# Reshaping a nanobody against 4-carboxymuconolactone decarboxylase

The starting design is a nanobody that sits against a largely helical surface of a bacterial enzyme, 4-carboxymuconolactone decarboxylase. Every structure and binding effect described here is inferred by computation, not observed in an experiment.

Target: MEKDLYEQGLKIRREVVGDAYVDKALNDADSFSLPMQELVTKYCWGDVWARSGLERRDRSLVNLGMIAALNRPDELQAHIRGAINNGVTKDEIREVLLQVAIYCGMPAGLGSFKAARQVFKEMGI

Starting nanobody: EVQLVESGGGLVQPGGSLRLSCAASGVDLSKYVPGWFRQAPGKGREFVATHLSTSSSSRTNYADSVKGRFTISRDNAGNSVYLQMNSLRAEDTAVYYCLFWPQDIFATSEERYYWGQGTQVTVSS

This is the structural model for those sequences.
Amino acid sequence: MEKDLYEQGLKIRREVVGDAYVDKALNDADSFSLPMQELVTKYCWGDVWARSGLERRDRSLVNLGMIAALNRPDELQAHIRGAINNGVTKDEIREVLLQVAIYCGMPAGLGSFKAARQVFKEMGI
Amino acid sequence: EVQLVESGGGLVQPGGSLRLSCAASGVDLSKYVPGWFRQAPGKGREFVATHLSTSSSSRTNYADSVKGRFTISRDNAGNSVYLQMNSLRAEDTAVYYCLFWPQDIFATSEERYYWGQGTQVTVSS
């Protein structure tokens, strides 16, 4: 049961954030951080992200909005890269961040645009 | 030094086919997400396709404008990426670039994003 949830989570986590990141996160984990890594893998990725009620890309778009609203620019940038890797367009990302500006405040929206533009510049798109 | 070299472009009639190749040296393709972008005269770079591969799965993603006509593939042993382009249309005329970007979505701005020099595809009667 828990092994199945963990293994499912590990698969989805690798698909969304990349093998290299997951390997580093698990290899670098110590006795303090390992329970958190297990909780992330099992319940974030193995439970919620595995639910069929939204397509993977739709979950990614919802996630961008929430991260932008929480004012977490490093996480936002990472998940923008993940979204682009999975075929989400710059136009779709703009629409999400405009929605954030209206519903979550202009500072969150403007900061999120700055973070996204930095990602696009780094990628050359 | 990392080098990406595209080939296979040329002049083709509408409805024709071309196969683009991207040969990489100095880089481990298994740690990257290869993609193809294109740039028509006077326009920005436009997403065409990506091949996301992890230890557990692989996914291909396509711009809506090329779905069903273009197929991306990769050969990790040969460190190469391909784009099979069928049923070509005049609007497919562009310089096509291969891109390798890090699979790890938490890569910082210090992570290298690699672009090829481009290969011209011209579709005209």

Numbering runs sequentially along each chain. The nanobody's CDR3 loop settles Ile105 and Phe106 against target Val17 and Ala78, while CDR2 runs past target Arg14, Glu15 and Asp19. The binder's aromatic Phe37, Trp101, Tyr113 and Trp115 gather around the target's C-terminal end.

Each design is made from, and compared with, the best one so far, called the parent.

## L99E

L99E, in CDR3, scores below the parent. Leu99 has no steady contact with the target, and the glutamate only grazes target Met123, Gly124 and Ile125, while binder Trp115 loses its contact with Ile125. A charge may be unwelcome beside this mostly nonpolar patch.

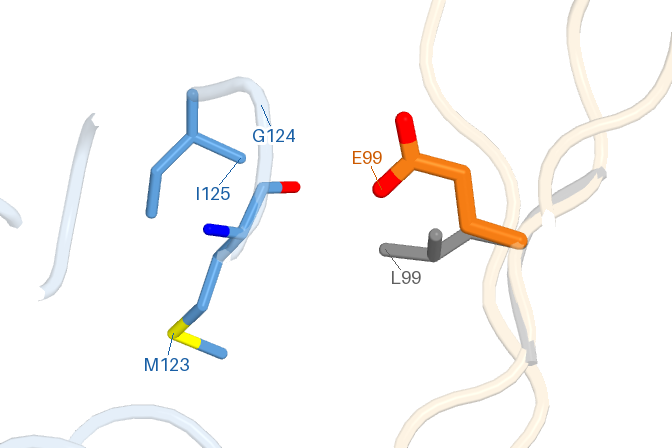
L99E beside target Met123, Gly124 and Ile125, with the old side chain gray, the new one orange and target residues blue. Throughout, dashed lines are the polar contacts of just the one model drawn; some don't hold up in repeat predictions, and the text doesn't count them.

## L52M and I105V

Together, L52M and I105V underperform badly in silico. In the parent, CDR2's Leu52 merely brushes target Glu15 and Asn86, but Ile105 nestles among target Val17, Ala78, His79, Arg81 and Gly82, its backbone hydrogen-bonded to Val17 and Arg81. The shorter valine may underfill that site, though the design has no reliable pose and either replacement could be responsible.

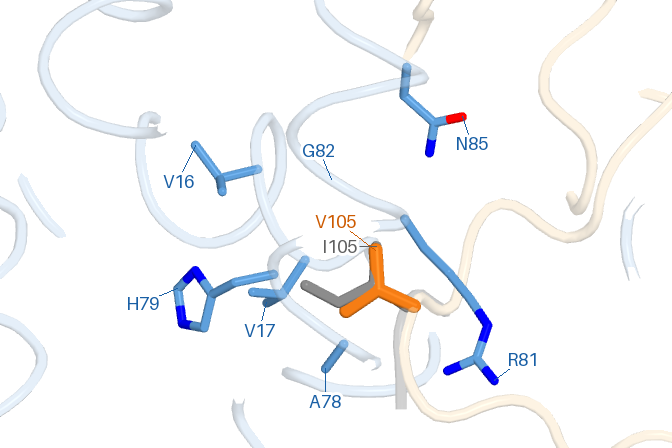
I105V among target Val17, Ala78, His79, Arg81 and Gly82.

## S57W and D104S

The design with S57W and D104S is predicted to bind far more weakly. The parent's Ser57, in CDR2, hydrogen-bonds to target Glu15, and its Asp104 rests against target Tyr21. Tryptophan could crowd the first contact and serine could shrink the second, but the new arrangement is too uncertain to tell.

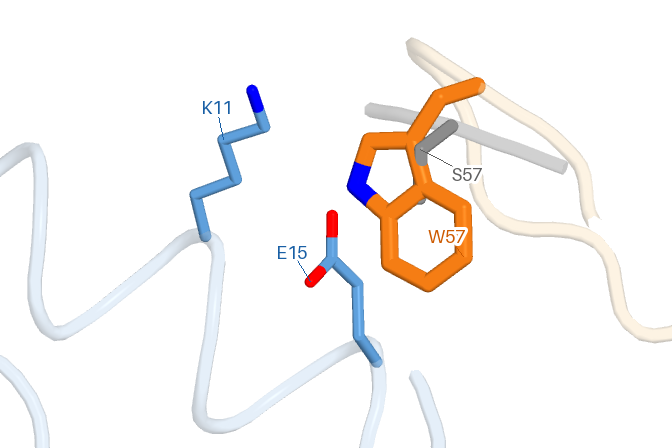
S57W laid onto the parent's pose, near target Lys11 and Glu15.

## Y113L

With Y113L, the modelled interface deteriorates sharply, leaving no dependable placement for the nanobody. Tyr113, in CDR3, hydrogen-bonds to target Arg81 and lies against Glu122 and Met123. Leucine is hydrophobic but lacks both the flat ring and the hydroxyl, which suggests that greasiness alone is insufficient here.

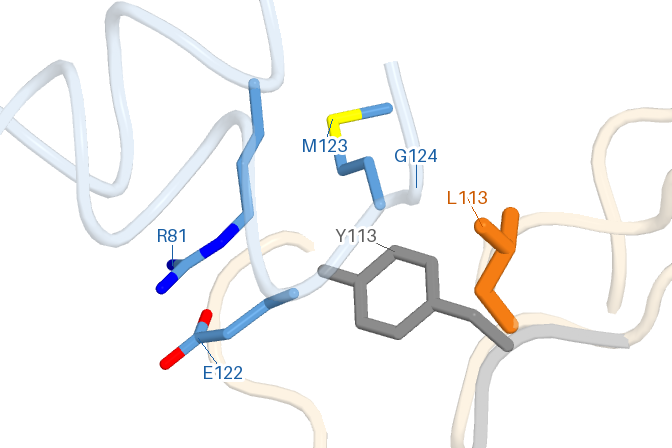
Y113L overlaid on the parent's pose, with target Arg81, Glu122 and Met123.

## R59D and I105T

R59D with I105T scores far below the parent. Binder Arg59, in CDR2, touches target Arg56 despite their like charges, so an acid looks attractive on paper. Threonine, however, brings a smaller, polar side chain into Ile105's snug site. No trustworthy pose emerges, and the charge reversal cannot be judged separately.

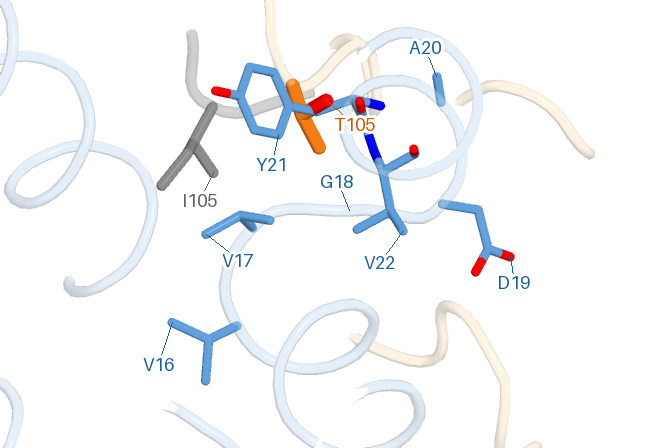
I105T laid onto the parent's pose, beside the target stretch from Val16 to Val22.

## T54K

T54K is predicted to impair binding severely. Thr54, in CDR2, leans on target Arg14 and Glu15. Lysine could in principle pair with the glutamate, but it is much longer and brings positive charge near the arginine. Poor fit is plausible, although its contacts cannot be modelled with confidence.

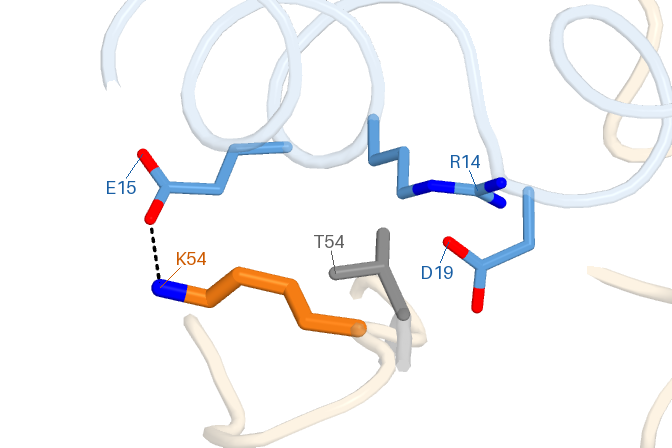
T54K with target Arg14, Glu15 and Asp19.

## T54L and R59S

Combining T54L and R59S also underperforms greatly in silico, with no settled pose. Leucine adds bulk beside target Arg14 and Glu15, while serine removes the long side chain that meets target Arg56. Both larger residues tried at binder position 54 fare poorly, hinting at limited room, but R59S may contribute here.

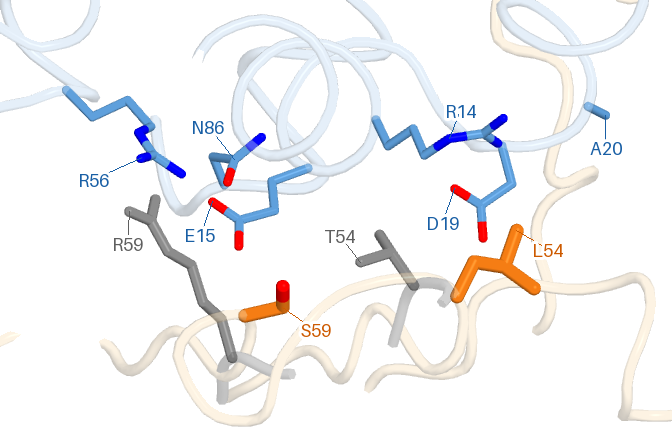
T54L and R59S with target Arg14, Glu15, Arg56 and Asn86.

## I105M

On its own, I105M scores far below the parent, and the nanobody's position becomes uncertain. Methionine is nonpolar and about the size of isoleucine, but unbranched and more flexible. The site between target Val17 and Ala78 therefore seems sensitive to shape.

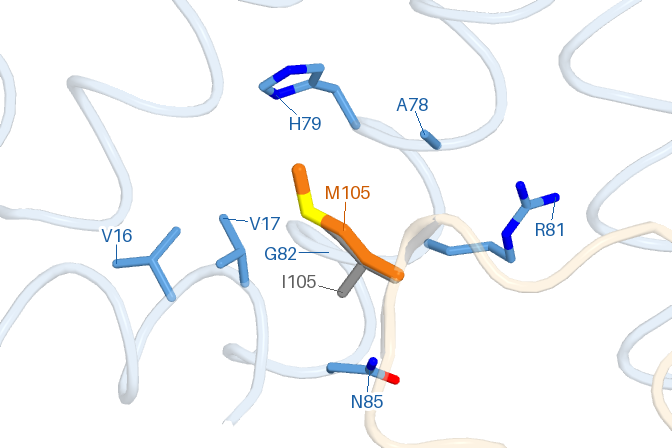
I105M among target Val17, Ala78, Arg81 and Gly82.

## V33L and T50A

The modelled interface deteriorates greatly with V33L and T50A. Both positions face target Asn85 in the parent: Val33, in CDR1, touches it, and Thr50, in CDR2, hydrogen-bonds to its backbone. Alanine cannot make that bond and leucine may crowd the spot, but without a credible pose the cause stays open.

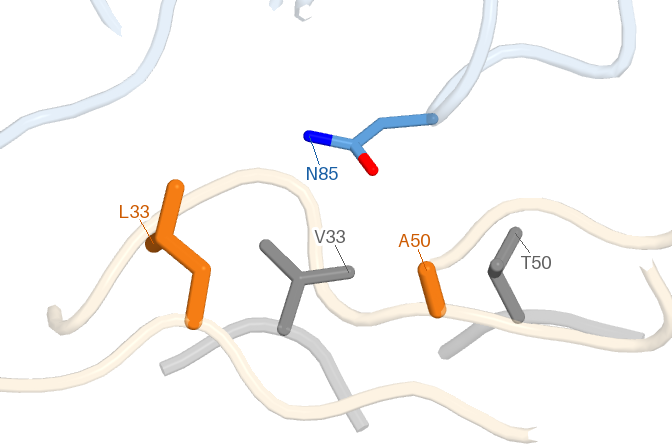
V33L and T50A around target Asn85.

## S57A and Y113M

Much weaker binding is predicted for S57A with Y113M. Each removes a hydroxyl that the parent uses for hydrogen bonding, to target Glu15 and Arg81 respectively. The new complex is poorly defined, and while the result echoes Y113L, the serine's loss may also matter.

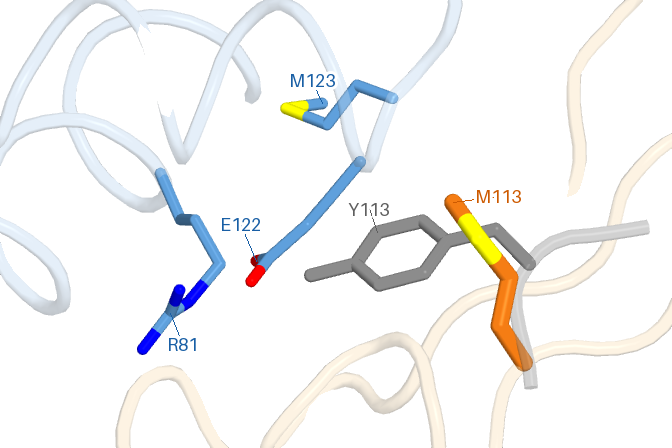
Y113M beside target Arg81, Glu122 and Met123.

## W101Y and Y113D

W101Y and Y113D together underperform by a wide margin in silico, yielding no convincing pose. Both original CDR3 rings contact target Met123. Tyrosine offers less surface than tryptophan, and aspartate would put a negative charge near target Glu122, so either could hurt.

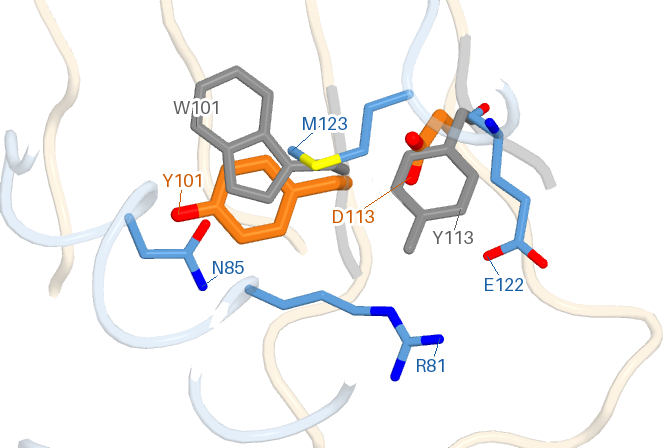
W101Y and Y113D laid onto the parent's pose, with target Arg81, Asn85, Glu122 and Met123.

## I105Y

I105Y is predicted to bind far more weakly than the parent, which is still the starting design. Its contacts cannot be assigned reliably, but a large ring probably fits poorly where isoleucine meets target Ala78 and Gly82. A need for isoleucine's particular shape would fit the valine, threonine and methionine designs too.

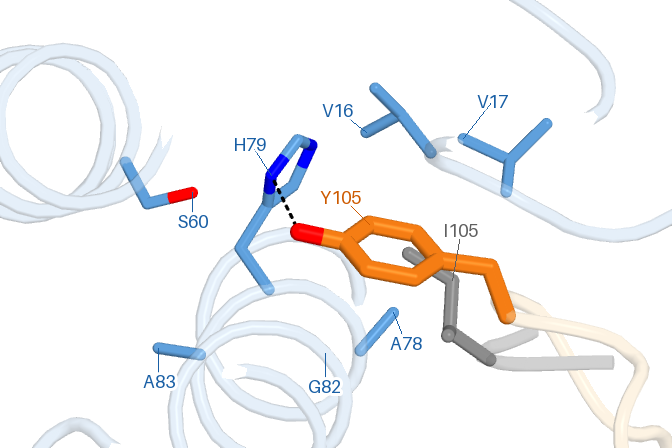
I105Y with target Val16, Val17, Ala78, His79 and Gly82.

## D104N and F106Y

D104N with F106Y outperforms the parent in silico. In CDR3, Tyr106 keeps phenylalanine's contacts with target Val17, Tyr21 and Ala78, and now also touches and hydrogen-bonds to Glu75. Asn104 rests on target Tyr21 as aspartate did, without the charge. Elsewhere, binder Ser57 gains contact with target Lys11, and binder Trp115 loses its packing against target Met123.

The new hydrogen bond is an appealing explanation, but neither replacement is tested alone. Both are carried forward.

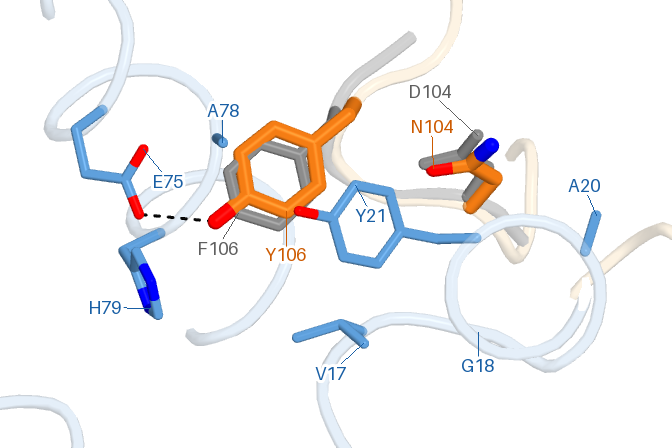
D104N and F106Y with target Val17, Tyr21, Glu75 and Ala78.

## L52I

Adding L52I is predicted to improve binding. In the new parent, Leu52 contacts target Glu15; isoleucine keeps that contact and also reaches target Asn85 and Asn86. Binder Trp101 meanwhile trades target Asn85 for Ile125. Branching closer to the backbone seems to suit this space, and the design becomes the parent.

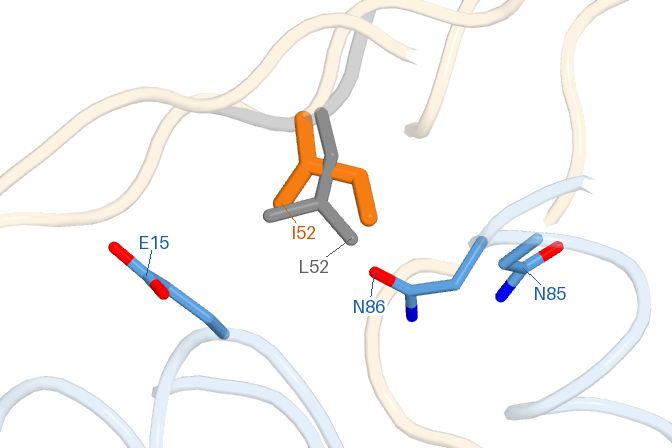
L52I beside target Glu15, Asn85 and Asn86.

## T50L

T50L scores below this parent. Leucine touches target Asn85 but gives up threonine's hydrogen bond to its backbone. Binder Val33, Phe47 and Ile52 also lose contact with target Asn85, Gly87 and Asn86, respectively. Gains elsewhere, including a hydrogen bond from binder Trp101 to Asn85, apparently do not compensate.

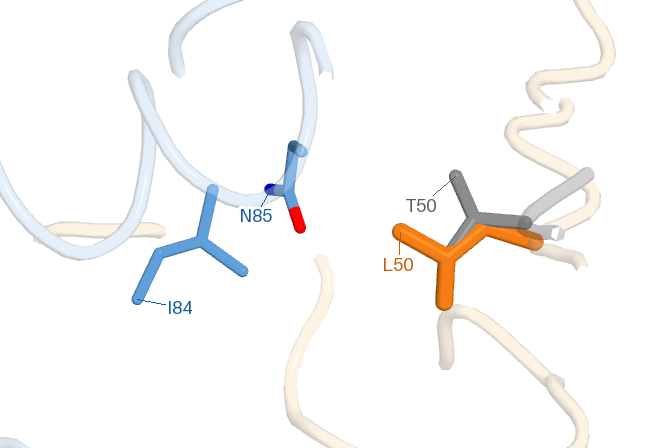
T50L next to target Ile84 and Asn85.

## T50S

With T50S, the modelled interface deteriorates, even though serine preserves the hydrogen bond to target Asn85. Binder Val33, Ile52 and Trp101 lose contact with target Asn85, Asn86 and Ile125, respectively, while binder Gln103 and Ile105 gain packing against target Asp19 and His79. Threonine's methyl group may help organize its neighbours, and Thr50 stays.

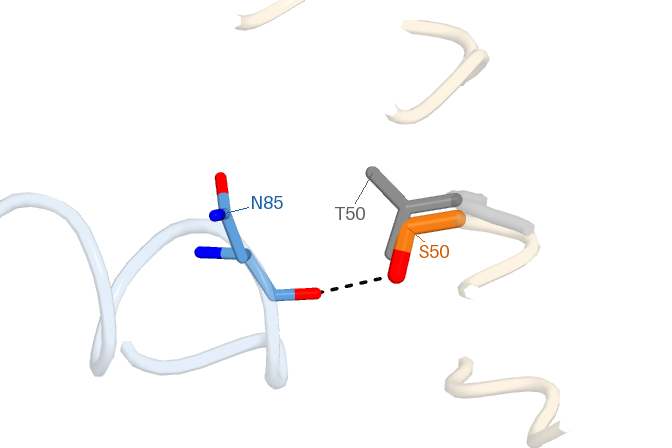
T50S next to target Asn85.

## The design with L52I, D104N and F106Y

The best design overall carries L52I, D104N and F106Y. It scores far above the starting nanobody, and its interface is predicted with confidence.

Final nanobody: EVQLVESGGGLVQPGGSLRLSCAASGVDLSKYVPGWFRQAPGKGREFVATHISTSSSSRTNYADSVKGRFTISRDNAGNSVYLQMNSLRAEDTAVYYCLFWPQNIYATSEERYYWGQGTQVTVSS

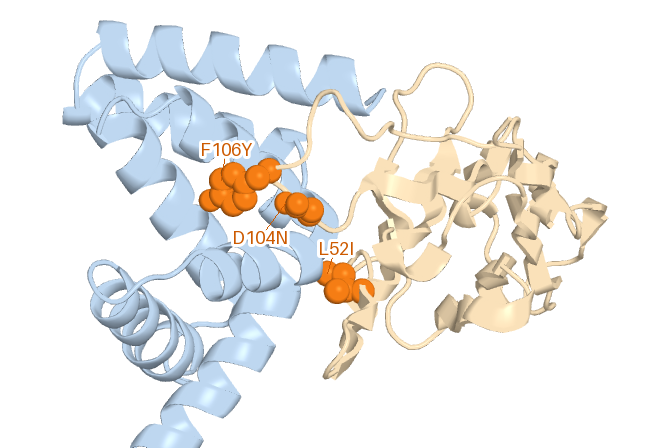
The whole complex, with the target pale blue, the binder pale orange and the L52I, D104N and F106Y side chains as orange spheres.

## What this target wants from a binder

The predictions favor a CDR3 that places isoleucine at 105, against target Val17, Ala78 and Arg81, and tyrosine at 113, bridging target Arg81 and the C-terminal end. Binder Trp101 and Trp115 supply further aromatic surface around that end. Binder Asn104 and Tyr106 are favored as a pair, with the tyrosine hydroxyl reaching target Glu75.

In CDR2, the preference is for compact side chains that branch near the backbone: Thr50 to hydrogen-bond with target Asn85, Ile52 to span target Glu15, Asn85 and Asn86, and Thr54 beside target Arg14.

The predictions argue against reshaping binder Ile105, stripping the ring and hydroxyl from Tyr113, lengthening Thr54, swapping Thr50 for leucine or serine, or placing glutamate at 99. They favor modest replacements that keep a residue's existing contacts and add neighbouring ones.